# Side-chain swaps in a minibinder against a Paenibacillus SAF domain-containing protein

The binder covered a surface built mainly from β-strands on a SAF domain-containing protein from Paenibacillus. Nonpolar side chains lay beside a polar stretch of serine, asparagine and glutamine, with acidic loops at the margins. The binder was a 91-residue helical minibinder. All structures and outcomes described here were computed predictions, and none was measured in the laboratory.

Target sequence: MDKIMTVSLAFDHKEEGTILVGVNPELDSLSYPEIESKIGDRIILKHDDHETIHEVRSIQISNSMANKKNIGISVGKNITTKDIQVGSVVYSHK

Starting binder sequence: NSRTFGAGFYYYIHSFIAKVAKVTIKKLLNFPTLSKETRKEVDKIIKRYYKAKEKLKKASSPKEKDKLYKEVFHAVMDLIVILKDAEKAEN

Structure prediction before any mutation:
């Protein structure tokens, strides 16, 4: 179970559904395909003792000027930002 | 197949990002326990944020606008990460 990111921001998008945005410095050196492969098709969203499993709909990875990667993951419209605690940790499920 | 967000993503979210920036900057400027080094980094990122917003007012091409919207997004994300680390260190 590999850590993907800590959620820094979540928002609802009309087309993409709920989007989780986060960072993980350990992944900054990886290519976009390598990060996408680590995320896989499902993720575990963990906050305190709560874990939920979500299908990955879309992935957006972007670089800042300091070569830090921001990772955006859409989990669809079955949940909203009301179900997301900022600071939750995203793990790959596979 | 790449699973990417749609075109114009950074433009679409810009109004939301601007609201988040206001709150995040206010919290960071009023955060009593930031180190001097961290405060210098915050100031640099805030300058980068406003510089990108000023350039947006003058941008004419869609390609230049998309680049600047992306720069605004990244500056705000950098500020959010700093704020969350600071809040975590207090707890």
């Amino acid at each position: 179970m590999d850590k993907i990111m800590t959620v820094s921001l979540a928002f609802d998008h009309k087309e993409e559904g709920t989007i989780l945005v986060g960072v993980n410095p350990e992944l900054d050196s990886l290519s976009y395909p390598e990060i996408e492969s680590k995320i896989g098709d499902r993720i575990i969203l963990k906050h305190d003792d709560h874990e939920t499993i979500h299908e990955v709909r879309s992935i957006q990875i972007s670089n800042s000027m300091a070569n830090k990667k921001n990772i955006g993951i859409s989990v669809g419209k079955n949940i909203t930002t009301k179900d997301i605690q900022v600071g939750s940790v995203v793990y790959s499920h596979k | 197949n790449s699973r990417t967000f749609g075109a114009g993503f950074y433009y679409y979210i810009h109004s939301f990002i601007a609201k988040v920036a206001k709150v995040t900057i206010k919290k960071l400027l009023n955060f009593p326990t930031l180190s001097k080094e961290t405060r210098k980094e915050v100031d640099k990122i805030i300058k980068r944020y406003y510089k990108a917003k000023e350039k947006l007012k003058k941008a004419s091409s869609p390609k230049e606008k998309d680049k600047l919207y992306k720069e605004v997004f990244h500056a705000v994300m950098d500020l959010i990460v700093i704020l969350k680390d600071a809040e975590k260190a207090e707890n």

In the starting model, the binder's N-terminal loop ran along the target strand containing I59. Binder helix 1 covered target L9, F11 and I19, while helix 3 lay over target V21, V23, S62 and N70. Each mutant was made from the current lead, meaning the best design up to that point, and was compared with it.

## 1. R to F at position 48

Swapping R to F at position 48 left the design scoring about level with the start, which remained the current lead. In helix 2, both side chains rested against target M65. The aliphatic stem of arginine and the ring of phenylalanine apparently served that contact equally well.

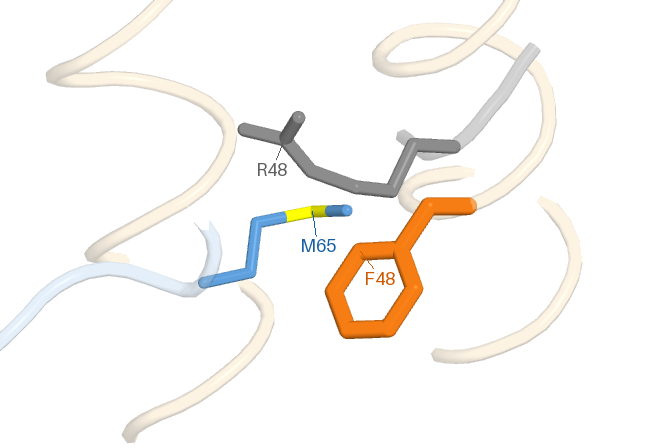
R to F at position 48 is shown beside target M65, with the old side chain in gray, the new one in orange and the target's residues in blue. The close-ups each come from a single predicted structure, whose polar contacts are dashed; a bond that most other predictions lack is treated as absent in the text.

## 2. F to P at position 16

The mutant with F to P at position 16 scored above the start and became the current lead. In helix 1, F16 had touched target L9 and F11, whereas proline reached only F11. Elsewhere, binder F73 gained target V21, binder F5 traded target G72 for S74, and binder F9 lost target F11 and H13. Proline usually strains a helix, and these mixed changes did not clearly explain the gain.

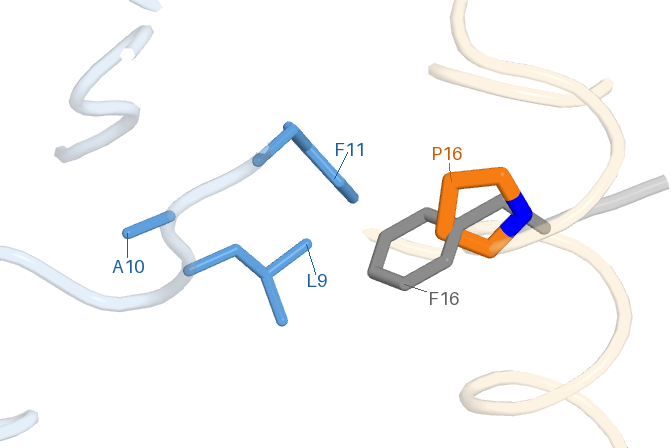
F to P at position 16 is shown with target L9, A10 and F11.

## 3. F to M at positions 5 and 73

With F to M at both positions 5 and 73, the design scored far below the current lead and was dropped. Binder F5, in the N-terminal loop, had nestled among target E16, I19, S58, I59, Q60 and S74. Binder F73, in helix 3, had met target V21 and N70. The mutant could not be placed reliably on the target. Flexible methionine may have been a poor substitute for a rigid, flat ring, though the loss could not be assigned to either site.

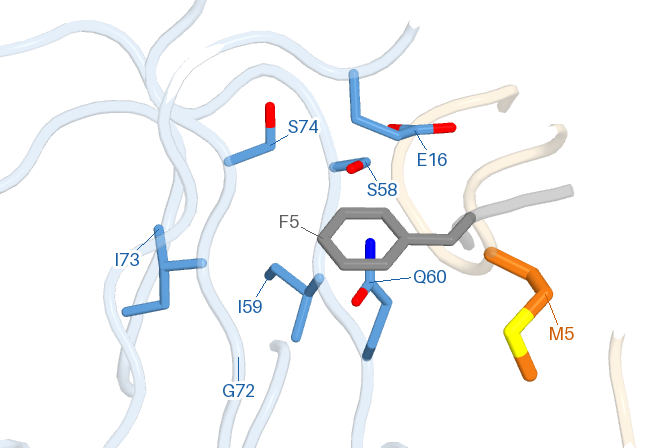
F to M at position 5 is shown among target residues including E16, S58, I59 and Q60.

## 4. P to I at position 16

P to I at position 16 scored below the current lead, so proline stayed. Isoleucine touched target F11 just as proline had, and its extra bulk found no new partner. Binder F5 regained target G72, while binder Y10 lost a hydrogen bond to target Q60, which may have contributed to the decline.

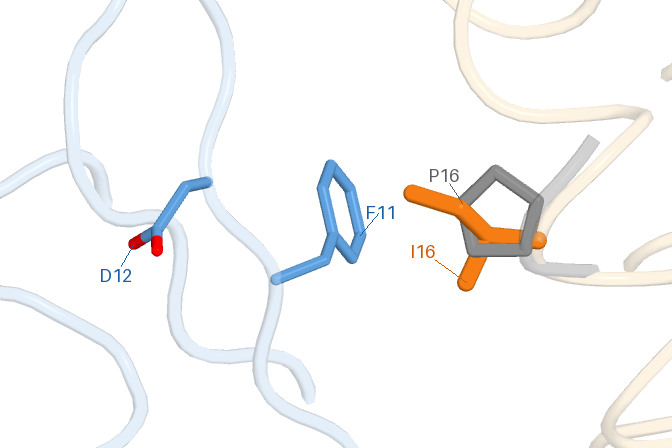
P to I at position 16 is shown next to target F11 and D12.

## 5. M to K at position 77

The swap of M to K at position 77 put the design far below the current lead and was not kept. From helix 3, M77 had reached target L9, V21 and N70, but with lysine no dependable binding arrangement emerged. The likely cause was the cost of burying a charge against leucine and valine.

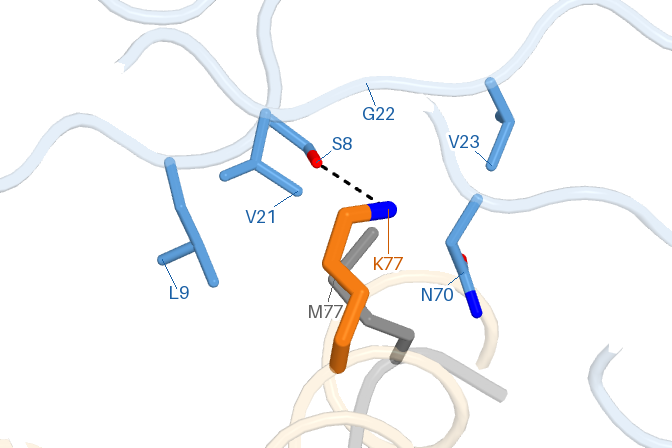
M to K at position 77 is shown with target residues including L9, V21, V23 and N70.

## 6. D to R at position 78

A mutant carrying D to R at position 78 scored below the current lead and was set aside. D78, in helix 3, had only grazed target K68, and arginine made no lasting contact with the target. A positive charge near that lysine may have been unfavorable. Binder Y10 also lost its hydrogen bond to target Q60, while binder F5 picked up target I73.

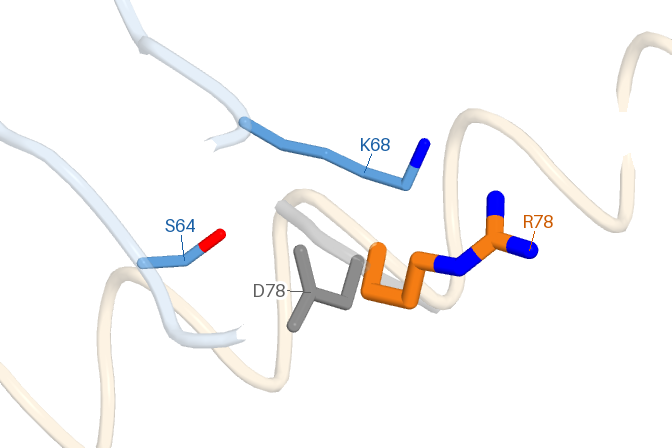
D to R at position 78 is shown near target S64 and K68.

## 7. H to D at position 74

H to D at position 74 scored above the current lead and was carried forward. The histidine in helix 3 had hydrogen-bonded to target S62 and lain along S62, N63 and S64. Aspartate bonded to both target S62 and N70 and still touched S64. Its compact carboxylate probably suited these hydroxyl and amide donors. Elsewhere, binder R48 regained contact with target M65, and binder Y10 lost its hydrogen bond to target S62.

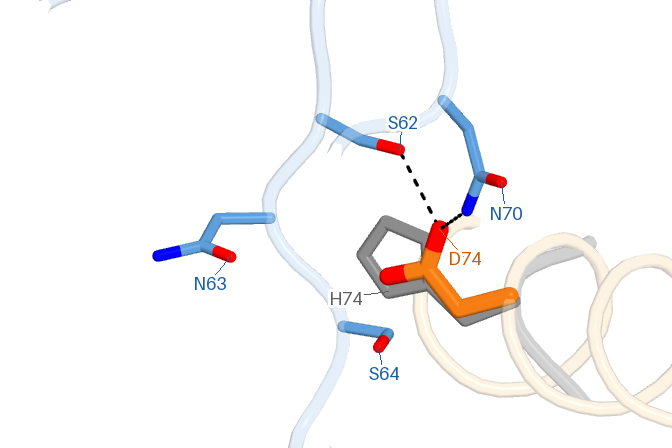
H to D at position 74 is shown with target S62, N63, S64 and N70.

## 8. F to R at position 9

After the swap of F to R at position 9, the design scored far below the current lead, and phenylalanine was retained. In helix 1, F9 had leaned on target I19 and Q60. The mutant's placement was too uncertain to read contacts from. A charged, strongly hydrated group was presumably poor cover for target I19.

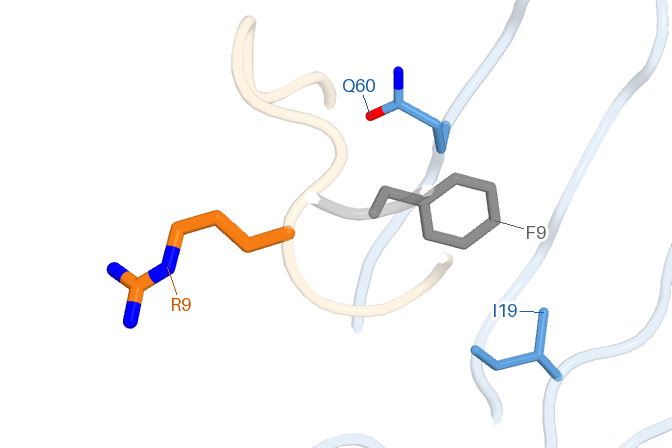
F to R at position 9 is shown beside target I19 and Q60.

## 9. K to E at position 70

The mutant with K to E at position 70 scored above the current lead and replaced it. Both side chains sat against target S62 from helix 3, so the contacts did not account for the difference. One possibility was that glutamate interacted better with nearby lysines in the binder itself.

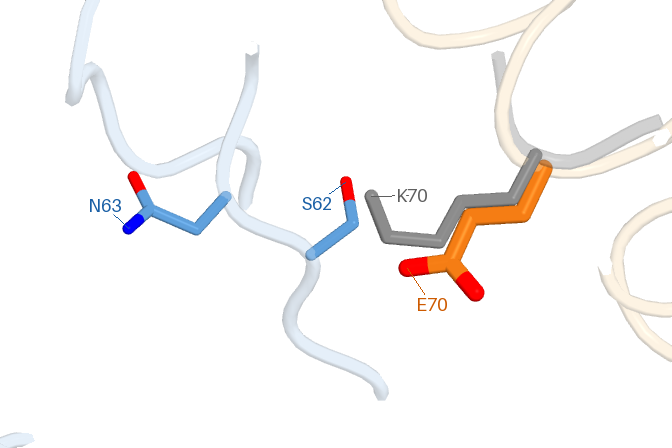
K to E at position 70 is shown with target S62 and N63.

## 10. Swaps at positions 10, 77, 78 and 80

This mutant combined Y to N at position 10, M to H at position 77, D to N at position 78 and I to M at position 80. It scored far below the current lead and was discarded. Beforehand, binder Y10 had touched target Q60 and S62, and binder D78 had hydrogen-bonded to target S64. Binder M77 had covered target L9, V21 and N70, with binder I80 also on L9. No trustworthy complex was predicted afterwards. Polar histidine on the nonpolar patch was a plausible cause, but the effects could not be separated.

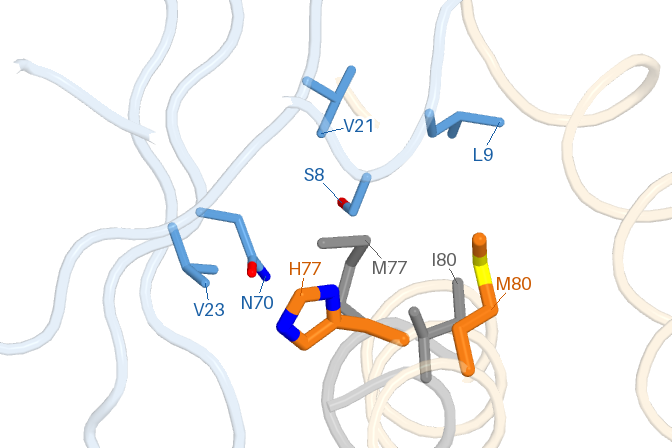
M to H at position 77 and I to M at position 80 are shown with target S8, L9, V21, V23 and N70.

## 11. R to Q at position 3

R to Q at position 3 scored below the current lead, which kept its arginine. In the N-terminal loop, R3 had formed a salt bridge with target D41 and a hydrogen bond to the backbone of target V56. Glutamine preserved only the backbone-to-backbone bond with target I59. Arginine's charge and reach therefore seemed to matter at this acidic edge.

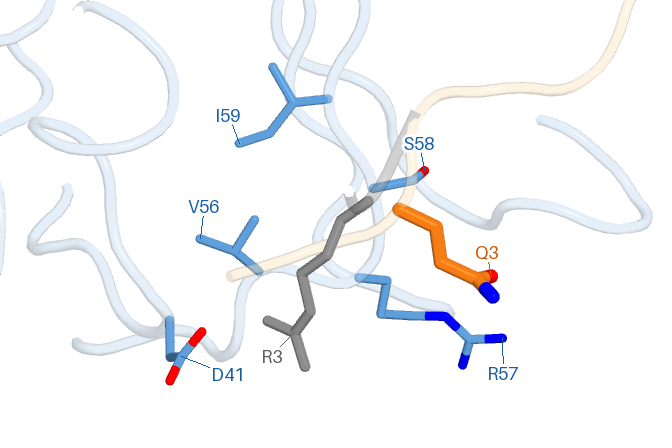
R to Q at position 3 is shown with target D41 and V56 through I59.

## 12. I to M at position 80

On its own, I to M at position 80 scored roughly even with the current lead and was not adopted. Either side chain reached target L9 from helix 3, although binder Y10 lost touch with target S62 in the mutant. This tolerance suggested that the swap had not, by itself, caused the large drop in mutant 10.

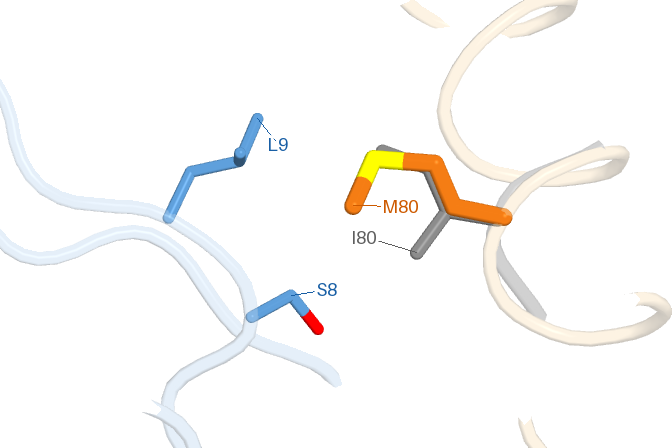
I to M at position 80 is shown against target S8 and L9.

## 13. M to I at position 77

With M to I at position 77, the design scored below the current lead, and methionine stayed. Isoleucine held on to target V21 and N70 but lost L9. The shorter, branched side chain appeared to have suitable chemistry but too little reach, consistent with a milder penalty than lysine had brought.

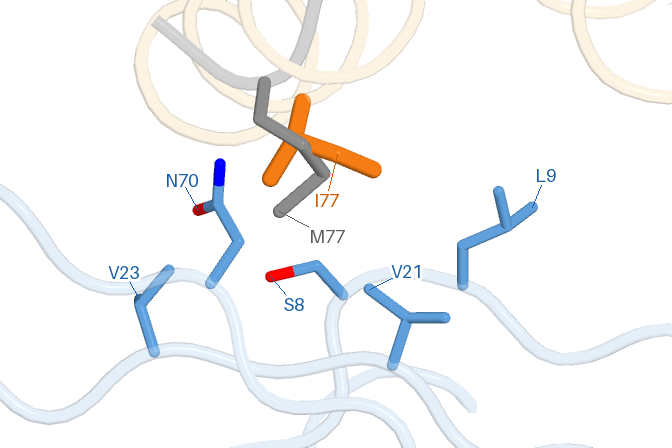
M to I at position 77 is shown with target residues including L9, V21 and N70.

## 14. Y to L at position 12 and R to F at position 48

Together, Y to L at position 12 and R to F at position 48 scored above the current lead, and both were kept. In helix 1, leucine retained tyrosine's contact with target H13 and added target E16. Binder F48 met target M65, as arginine had. The position 48 swap had been neutral alone, which pointed toward leucine, but that comparison came from an earlier background and a joint effect remained possible.

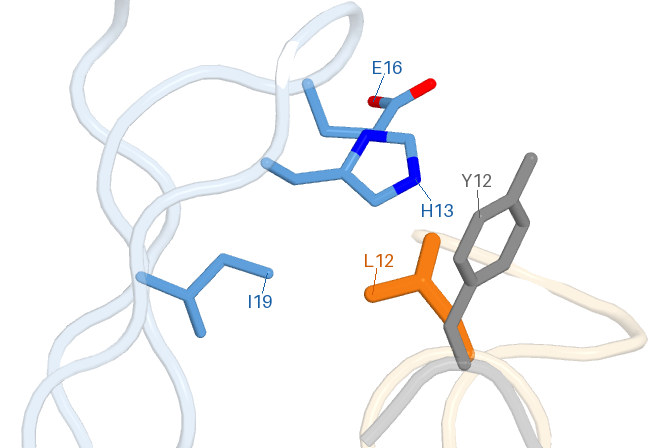
Y to L at position 12 is shown with target H13, E16 and I19.

## 15. Swaps at positions 12, 16, 23 and 56

The swaps here were L to D at position 12, P to F at position 16, V to I at position 23 and L to A at position 56. The mutant scored above the current lead, and all four were carried forward. Binder F16 touched target L9 as well as F11. Binder D12 gave up leucine's contacts and sat near target E15, a pairing of like charges that would normally repel. Binder positions 23 and 56 had no persistent target contact before or after.

The N-terminal contacts also changed. Binder R3 gained a salt bridge with target E36 and contact with S58. Backbone hydrogen bonds from binder F5 to target I59 and from binder G6 to target Q60 disappeared, as did binder F9's contact with Q60. No single swap could be credited, particularly as proline had earlier scored above phenylalanine at position 16.

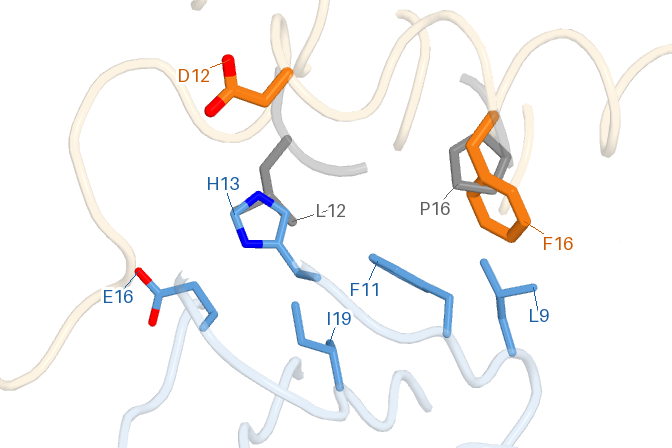
L to D at position 12 and P to F at position 16 are shown with target L9, F11, H13, E16 and I19.

## 16. R to V at position 3 and T to L at position 4

Pairing R to V at position 3 with T to L at position 4 gave a mutant that scored below the current lead, and neither swap was kept. Valine maintained the backbone bond to target I59 but lost the salt bridges to target E36 and D41 and the hydrogen bonds to the G40 and V56 backbone. Binder T4 had rested on target Y32, whereas leucine only brushed target E36 and S58 through Q60. Binder Y10 also lost its hydrogen bond to target Q60, and binder D74 its contact with target N63. Removing arginine probably contributed, as in mutant 11, but the role of position 4 was unresolved.

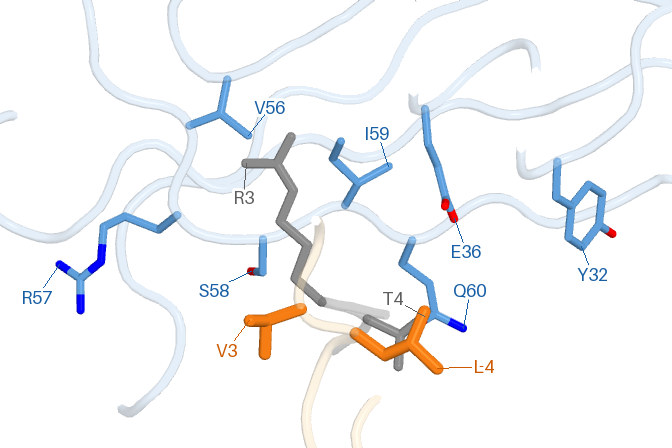
R to V at position 3 and T to L at position 4 are shown with target Y32, E36 and V56 through Q60.

## The final design and the target's preferences

Mutant 15 was the best design overall. It scored far above the start, and its interface was predicted with confidence. It differed from the start at binder D12, I23, F48, A56, E70 and D74.

Final binder sequence: NSRTFGAGFYYDIHSFIAKVAKITIKKLLNFPTLSKETRKEVDKIIKFYYKAKEKAKKASSPKEKDKLYEEVFDAVMDLIVILKDAEKAEN

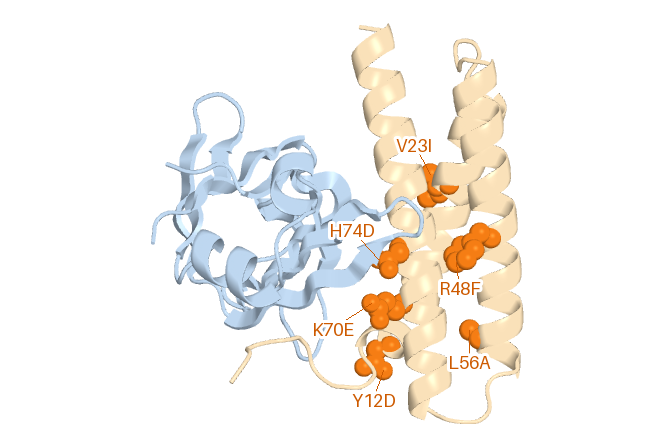
The whole final complex is shown with the target in pale blue, the binder in pale orange and the side chains that differ from the start as orange spheres.

The predictions favored a binder with arginine at position 3, reaching target E36 and D41 while its backbone paired with target I59. Over the nonpolar surface, they favored phenylalanine at position 9 against target I19 and a long, unbranched methionine at position 77 spanning target L9 and V21. They also favored keeping the aromatic rings at positions 5 and 73, although these were changed only as a pair. Along the polar stretch, they preferred aspartate at position 74, accepting hydrogen bonds from target S62 and N70, and glutamate over lysine at position 70.

Binder position 48 accepted arginine or phenylalanine, and position 80 accepted isoleucine or methionine, while positions 12 and 16 gave no simple rule. The predictions weighed against shorter, neutral side chains at position 3, isoleucine at position 77 and arginine at position 78. Among single swaps, they weighed most heavily against a positive charge at position 9 or 77, where the binder covered the target's nonpolar side chains.